Interviewer: The antibody Fv covers several strands and neighbouring loops of its target, UPF0235 protein MNODULE_06625 from Nitrospirota.

The target sequence is: MESPFRPYKSGALLHLRVTPNASRDSIEGCVMGMLRLKLRAIPAEGTANAACIRYLSKLFSLPKSRLEIVRGEKFREKWIWFKEVDQSVLNQQLDKILQAAE

The starting Fv is: VH: QVQLQQSGGGSVKPGGSLKLSCSASGFSITSYIMSWVRQTPEKRLEWVASMLSQSSAFYPDTVKGRFTISRDTVKNIVYLQMSSLRSEDTAMYYCVRNGNNDDYWGQGTTVTVSS VL: DVLLTQTPLSLPVSLGEQASISCRSSQSLLGSSGNSYLEWYLQKPGQSPKLLIYKASNRASGVPDRFSGSGSGTDFTLKISRVEAEDLGIYYCFQYYDFPETFGGGTKLEIK

Computed backbone of the complex, before any changes:
Amino acid sequence: MESPFRPYKSGALLHLRVTPNASRDSIEGCVMGMLRLKLRAIPAEGTANAACIRYLSKLFSLPKSRLEIVRGEKFREKWIWFKEVDQSVLNQQLDKILQAAE
Amino acid sequence: QVQLQQSGGGSVKPGGSLKLSCSASGFSITSYIMSWVRQTPEKRLEWVASMLSQSSAFYPDTVKGRFTISRDTVKNIVYLQMSSLRSEDTAMYYCVRNGNNDDYWGQGTTVTVSS
Amino acid sequence: DVLLTQTPLSLPVSLGEQASISCRSSQSLLGSSGNSYLEWYLQKPGQSPKLLIYKASNRASGVPDRFSGSGSGTDFTLKISRVEAEDLGIYYCFQYYDFPETFGGGTKLEIK
């Protein structure tokens, strides 16, 4: 499985696709180097983005201040900068998260 | 080991086109952000393109609509297609692999746009 | 776009003396983590730029300890405590706080 993380400066960029207005927040897997999420949040300006950051912060056990949307703020396909954490750590965390969701 | 070998530069008249190539070895270009940075004759550095995924590329306004970054994942080559070239596009163009505090730069390719 | 202004444009120094280069940002580069997202690069004659300092004050791998970065927010300084001949070239500051990422105009370090 190709990682959705790319090394970027003092951290990594996560490539993800968000489906808003779902019945619950869930991680749907990784397809072709893109992480797929479903979020309860409606696709209103800023609401889905805030929910996305909150959910990722919880999943990866990182403060929200370590996460920033750098591209795709108004689109379902997004790139999120995970600051001050190595890609290798994020890959290991993601593997565990995906196994637990199965 | 990590190498970025560049080619495709040269001289062209204003309004012309060139395609720059960056052949990568020692890593897969799909695992990293690949970028182009240019250095003008006045030694100013300017970022001009980054490719994050097959469908996602970023450009500054100075080149947006004229420059296109692309890649061949089988040959492990990154391209910069430049069109509608202007004299101010004259520069040394560097291919860059962005990393976590460990960027790799190609040797540079000279592009000259003059009548 | 974030504008980085470097001073001086040219810095003549004698070997063994200290050099100090300034970089000023048009907006704060201070992240919520307390780090400033500014880098310093050195381009030696005939070479591509190489990273010296990241996050304003952290030396990249293999960079001698005579190089030190300081500053936060908008004002940053690169110091070379004892200039050596291999330190000659053009120094650039670079910000990655906000897109598009941008470089300073450069400072040429030269002898005399």
């Amino acid at each position: 499985m190709e990682s959705p993380f790319r090394p970027y400066k003092s951290g990594a960029l996560l490539h993800l696709r968000v489906t808003p207005n779902a019945s619950r927040d869930s991680i749907e897997g990784c397809v072709m180097g893109m992480l797929r999420l479903k979020l309860r949040a409606i696709p209103a300006e800023g609401t889905a983005n805030a929910a996305c950051i909150r959910y990722l912060s919880k999943l990866f056990s990182l403060p929200k201040s370590r996460l920033e949307i750098v591209r795709g703020e108004k689109f379902r396909e997004k790139w999120i900068w995970f600051k001050e954490v190595d890609q290798s750590v994020l890959n290991q965390q993601l593997d565990k998260i995906l196994q637990a969701a199965e | 080991q990590v190498q970025l070998q560049q080619s495709g530069g040269g001289s062209v008249k204003p309004g012309g086109s060139l395609k720059l190539s960056c052949s990568a070895s020692g890593f897969s270009i799909t695992s990293y952000i690949m970028s182009w940075v240019r250095q003008t004759p006045e030694k100013r550095l300017e970022w001009v393109a980054s490719m994050l995924s097959q469908s996602s590329a970023f450009y500054p306004d100075t080149v947006k609509g004229r420059f296109t970054i692309s890649r061949d994942t089988v040959k492990n080559i990154v391209y910069l297609q430049m069109s509608s070239l202007r004299s101010e596009d004259t520069a040394m163009y560097y291919c860059v692999r962005n990393g976590n505090n460990d960027d790799y730069w190609g040797q540079g390719t000279t592009v000259t746009v003059s009548s | 776009d974030v504008l980085l202004t470097q001073t001086p444009l040219s810095l003549p120094v004698s070997l063994g003396e200290q050099a100090s280069i300034s970089c000023r940002s048009s907006q704060s580069l201070l992240g919520s983590s307390g780090n400033s997202y500014l880098e310093w690069y050195l381009q030696k004659p005939g070479q591509s730029p190489k990273l010296l300092i990241y996050k304003a004050s952290n030396r990249a791998s293999g960079v001698p300890d005579r190089f030190s970065g300081s500053g936060s927010g908008t004002d940053f300084t690169l110091k070379i405590s004892r200039v050596e001949a291999e330190d000659l070239g053009i120094y650039y500051c670079f910000q990655y706080y906000d897109f598009p990422e941008t470089f300073g105009g450069g400072t040429k370090l030269e002898i005399k």

How do they meet?

Designer: The heavy chain lies over the target's Arg6 to Ser10, Leu13, Arg71 and Trp79, while the light chain reaches Lys9, Trp81 and Glu84. Binder residues carry H: or L: and are numbered sequentially along each chain; target residues have no prefix. All structures and effects come from computational prediction rather than measurement.

Interviewer: What does the first trial, H:N100S, do?

Designer: It is predicted to boost binding and becomes the baseline, the best design so far. In CDR-H3, H:Asn100 rests on Lys9 and Ser10 and hydrogen-bonds to Asp86. Serine instead bonds backbone to backbone with both Lys9 and Ser10. The smaller side chain probably lets the loops fit more closely, outweighing losses that include H:Asp103's salt bridge to Lys9.

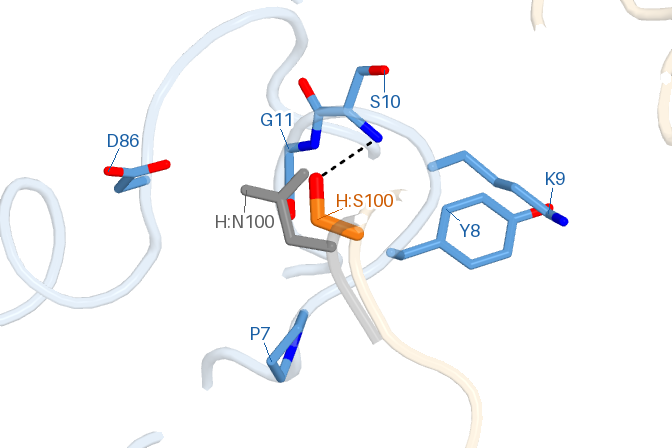
H:N100S beside Lys9, Ser10 and Asp86, with the old side chain gray, the new one orange and target residues blue. Throughout, dashed lines are the polar contacts of just the one model drawn; only those that persist from model to model count as bonds in the text.

Interviewer: What about H:T30R, H:G99S and L:Y96Q together?

Designer: They underperform badly in silico, leaving no reliable pose. In the baseline, H:Thr30 and H:Gly99 make backbone hydrogen bonds with Arg6 and Lys9 respectively, and L:Tyr96 lies against Lys9 and Trp81. Any of the three could be responsible.

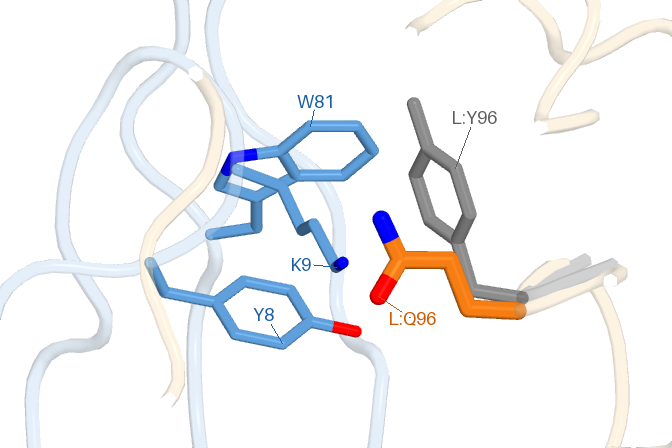
L:Y96Q near Tyr8, Lys9 and Trp81, with the variant laid onto the earlier pose.

Interviewer: And L:E101G, in CDR-L3?

Designer: Predicted affinity falls steeply. Glutamate and glycine both merely graze Tyr8, so direct contact explains little. However, H:Ser100 loses hydrogen bonds to Lys9 and Ser10, suggesting that the glutamate supports CDR-H3 indirectly.

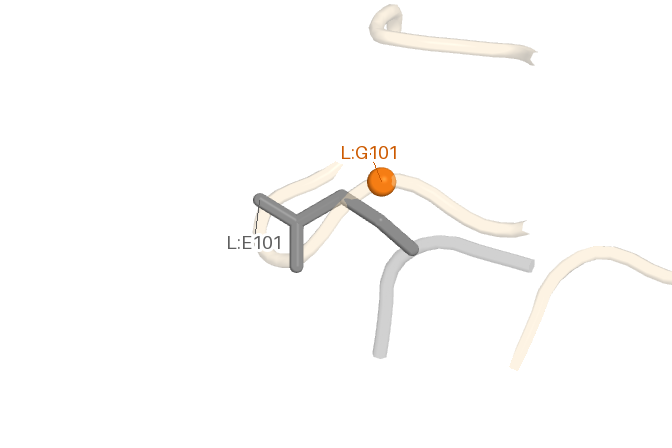
L:E101G, with the old binder laid onto the new pose and no target residue close enough to draw.

Interviewer: How does L:Y37E fare?

Designer: It outperforms the baseline in silico and is carried forward. This CDR-L1 tyrosine sits against Trp81 and hydrogen-bonds to Lys83. Glutamate keeps the Trp81 contact and forms a salt bridge with Lys83, an attraction that apparently outweighs the like charge of nearby Glu68. L:Ser32 also regains a bond to Ser65's backbone.

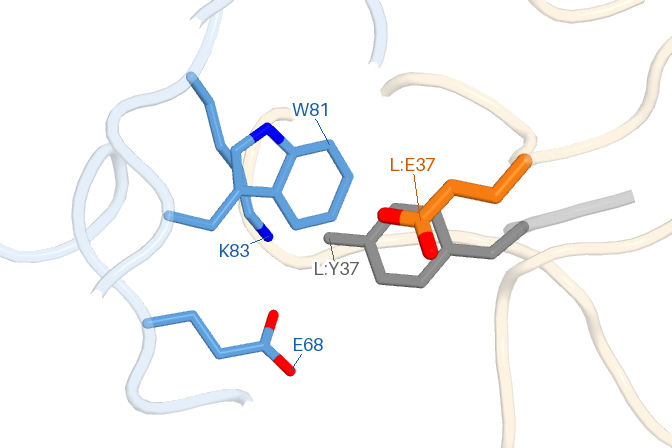
L:Y37E among Glu68, Trp81 and Lys83.

Interviewer: What happens with L:E101I?

Designer: It is computed to be strongly unfavorable. Isoleucine also only brushes Tyr8, and the same H:Ser100 bonds disappear. Since neither glycine nor a hydrophobic side chain can stand in, the glutamate's charge or hydrogen bonding probably matters.

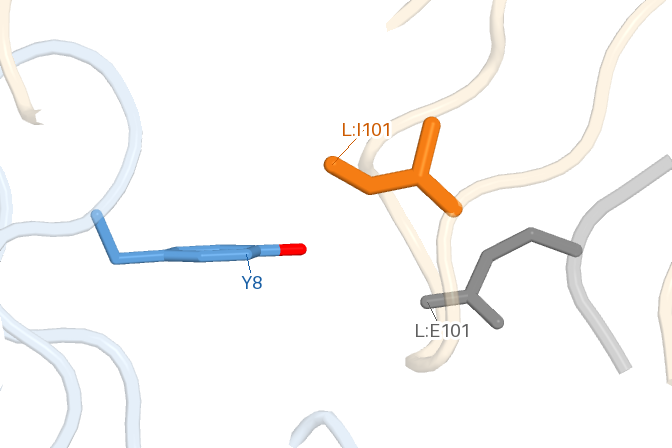
L:E101I near Tyr8, with the old binder laid onto the new pose.

Interviewer: The next trial combines H:S55T, H:F58R and H:D103Y.

Designer: The set is predicted to diminish binding greatly, and no dependable pose emerges. In the baseline, H:Ser55 and H:Asp103 hardly reach Glu77 and Lys9, while H:Phe58 leans on Arg71. Facing that arginine with another could cause repulsion, but the mutations cannot be judged separately.

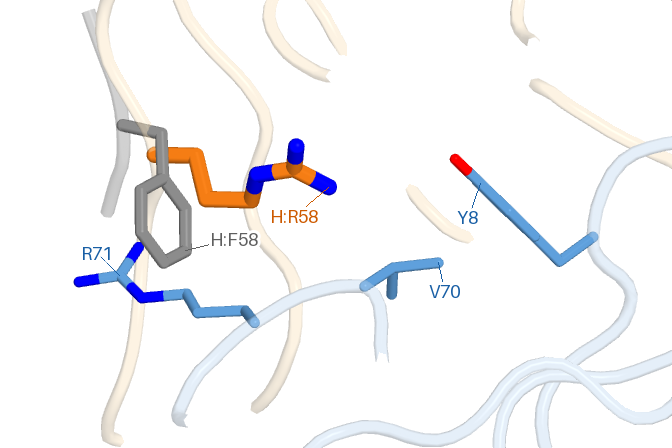
H:F58R near Tyr8, Val70 and Arg71.

Interviewer: What about H:S53K alone?

Designer: It underperforms by a wide margin in silico. This CDR-H2 serine nestles against Trp79, and with lysine the complex cannot be placed with confidence. A long, charged side chain may simply not fit.

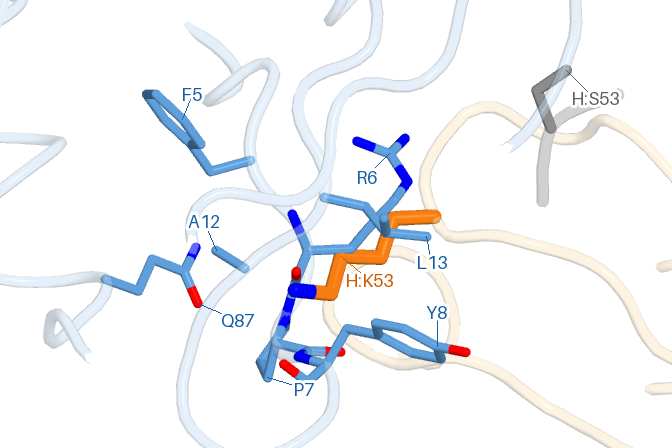
H:S53K near Arg6, Tyr8 and Leu13, with the variant laid onto the earlier pose.

Interviewer: And H:I33Y with H:F58Q and H:N101G?

Designer: Predicted affinity falls sharply, again without a trustworthy pose. Three contact sites change at once: H:Ile33 against Tyr8 and Leu13, H:Phe58 against Arg71, and H:Asn101 bonded to Ser10. Crowding by the tyrosine, loss of the phenyl ring or loss of the hydrogen bond could each contribute.

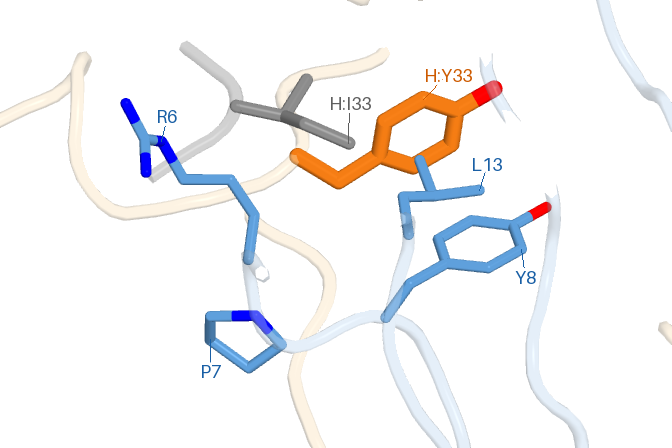
H:I33Y beside Arg6, Pro7, Tyr8 and Leu13.

Interviewer: What do H:S55T, H:A57I and H:N98V do together?

Designer: They are computed to be favorable, and all three enter the baseline. H:Asn98 scarcely meets Pro7, whereas valine settles against Tyr8, a suitable partner for a nonpolar group. H:Asp103 recovers its Lys9 salt bridge, and L:Glu101 bonds to Tyr8. Position 55 still just skims Glu77, and 57 has no stable target contact before or after. Valine is a plausible contributor, though its effect is not isolated.

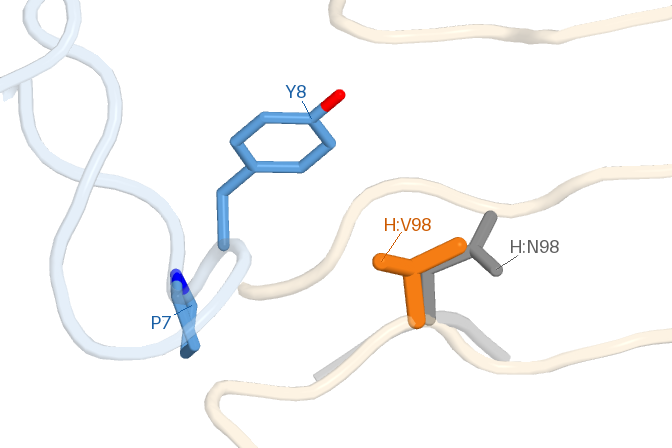
H:N98V beside Pro7 and Tyr8.

Interviewer: How about L:S32R?

Designer: Predicted affinity is essentially unchanged, so the baseline stays. The CDR-L1 serine hydrogen-bonds to Lys83 and Ser65's backbone, while arginine only brushes those residues and Leu67. The H:Asp103 salt bridge also goes. The contacts do not explain why these losses cost so little.

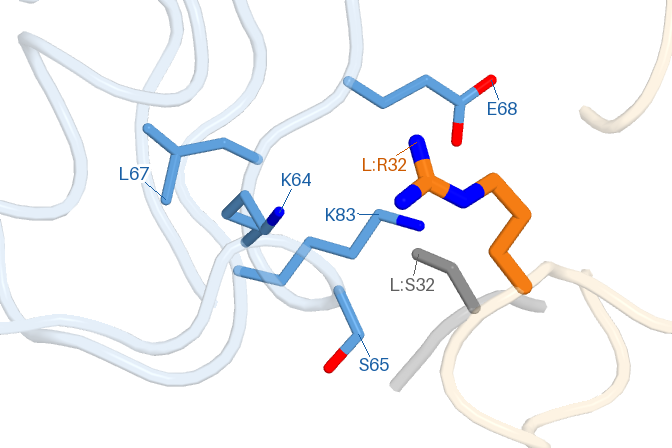
L:S32R near Ser65, Leu67 and Lys83.

Interviewer: What is the effect of H:Y32D, in CDR-H1?

Designer: It is predicted to diminish binding severely. The tyrosine rests on Pro7, and aspartate yields no credible pose. Aromatic rings pair well with proline, and a short, charged side chain probably cannot replace that surface.

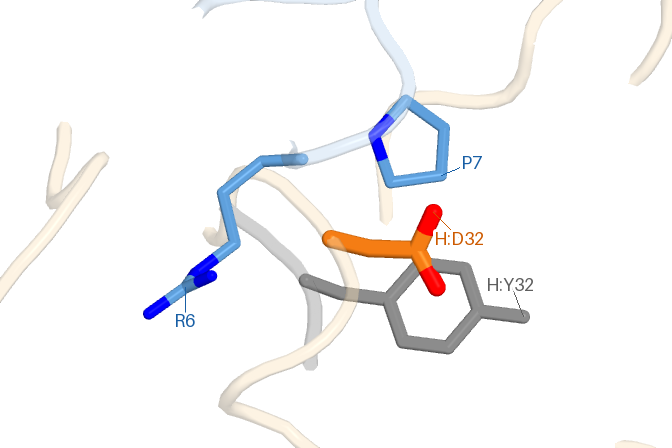
H:Y32D near Arg6 and Pro7, with the variant laid onto the earlier pose.

Interviewer: And H:L52R?

Designer: This mutation is computed to be highly unfavorable. Arginine keeps the CDR-H2 leucine's backbone bond to Arg6 and its Trp79 contact, but L:Lys55 loses contact with Ser10, and L:Phe99 with Arg71. A positive charge may sit poorly on this partly hydrophobic patch near Arg71, though the contacts give only a partial explanation.

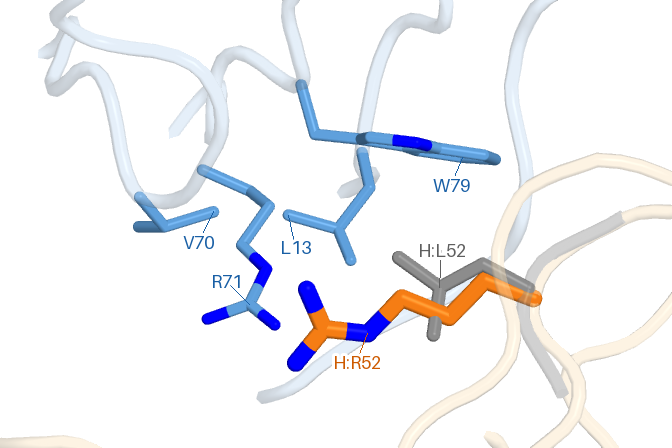
H:L52R among Leu13, Val70, Arg71 and Trp79.

Interviewer: What does L:G31R do?

Designer: Predicted affinity falls. The glycine is only just within reach of Lys83, and arginine adds a salt bridge to Glu68. Yet heavy-chain packing shifts: H:Leu52 and H:Ser53 leave Trp79, and H:Ile33 leaves Leu13, while other contacts form. The new bridge may come at the expense of the overall fit.

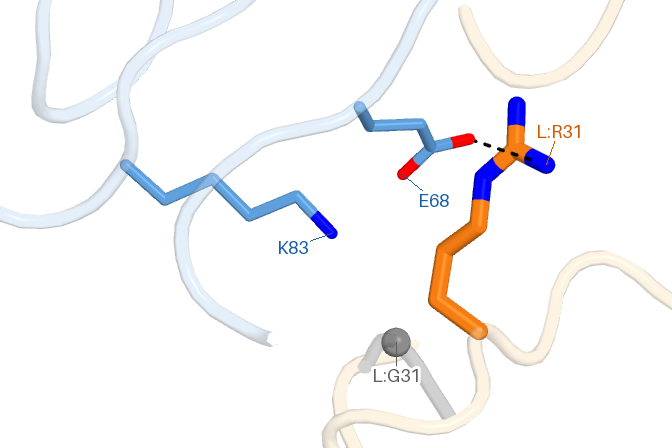
L:G31R near Glu68 and Lys83.

Interviewer: What about H:G99E?

Designer: It heavily underperforms in silico. The glycine's backbone bond to Lys9 gives way to glancing contacts with Pro7, Tyr8 and Lys9. H:Ile33 and H:Val98 come off Tyr8, and H:Ser100 loses a bond to Ser10. Although glutamate could attract the lysine, this close approach seems to leave little room for a side chain.

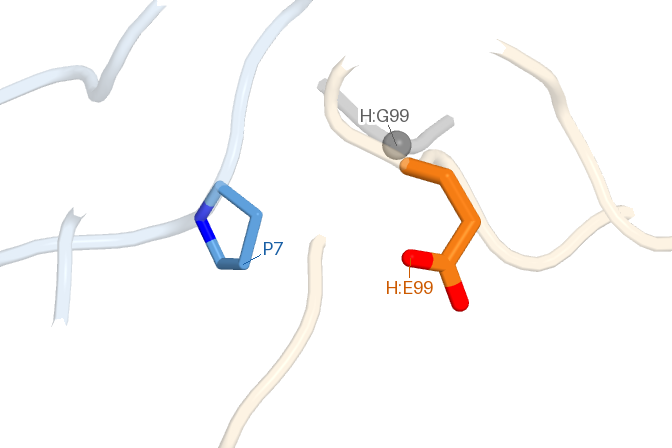
H:G99E beside Pro7.

Interviewer: How do L:S32Y, L:N35E and L:Y54V fare together?

Designer: They are predicted to diminish binding. Tyrosine loses L:Ser32's bonds to Ser65 and Lys83, and valine loses the framework tyrosine's faint contact with Ser10. Glutamate turns L:Asn35's hydrogen bond with Glu84 into a meeting of like charges. H:Ser100 also loses bonds to Lys9 and Ser10. Repulsion is a reasonable suspect, but no mutation is tested alone.

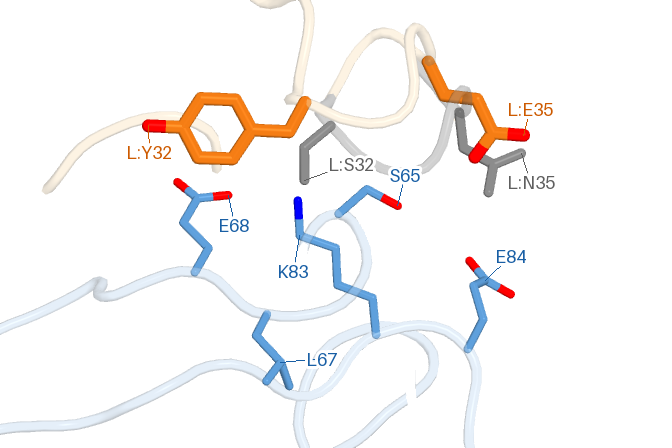
L:S32Y and L:N35E near Ser65, Lys83 and Glu84.

Interviewer: And H:S56M?

Designer: It is computed to be unfavorable. This CDR-H2 serine both touches Trp79 and hydrogen-bonds to it. Methionine keeps only the packing, which suggests the hydroxyl is worth more here than added hydrophobic bulk.

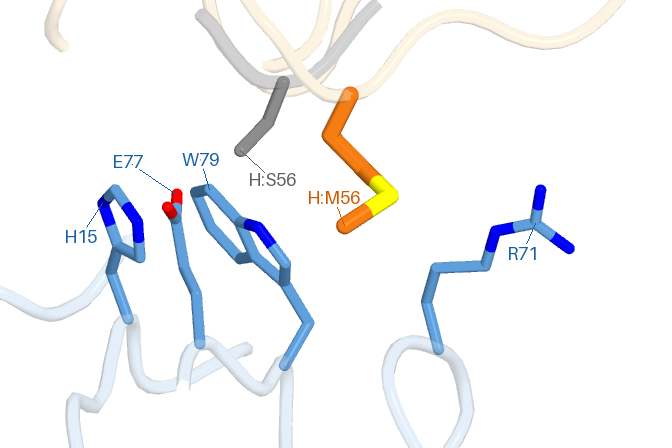
H:S56M near His15, Arg71, Glu77 and Trp79.

Interviewer: Which design comes out best overall?

Designer: The one carrying H:S55T, H:A57I, H:N98V, H:N100S and L:Y37E. It far outperforms the start in silico, with a confidently predicted interface.

Its sequence is: VH: QVQLQQSGGGSVKPGGSLKLSCSASGFSITSYIMSWVRQTPEKRLEWVASMLSQTSIFYPDTVKGRFTISRDTVKNIVYLQMSSLRSEDTAMYYCVRVGSNDDYWGQGTTVTVSS VL: DVLLTQTPLSLPVSLGEQASISCRSSQSLLGSSGNSELEWYLQKPGQSPKLLIYKASNRASGVPDRFSGSGSGTDFTLKISRVEAEDLGIYYCFQYYDFPETFGGGTKLEIK

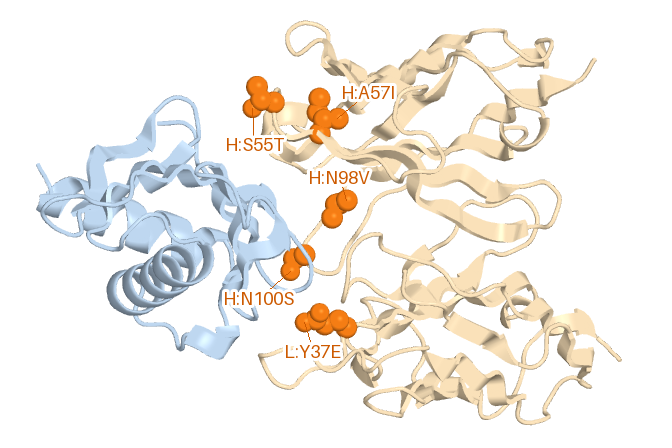
The final complex, with the target pale blue, the binder pale orange and side chains that differ from the start as orange spheres.

Interviewer: So what does this target want from a binder?

Designer: The predictions favor a close backbone fit along Lys9 and Ser10, with small residues at H:Gly99 and H:Ser100. They favor aromatic H:Tyr32 on Pro7, and the best design places nonpolar H:Ile33 and H:Val98 against Tyr8. Around Trp79, they prefer hydrophobic H:Leu52 and small, polar H:Ser53 and H:Ser56.

The favored design pairs opposite charges: L:Glu39 and H:Asp103 with Lys9, L:Glu37 with Lys83, and L:Lys55 with Glu84. L:Glu101 appears worth keeping despite its modest contact with Tyr8. The predictions argue against positive side chains at H:52 and H:53, bulk at H:99, and adding a salt bridge that disturbs the packing elsewhere.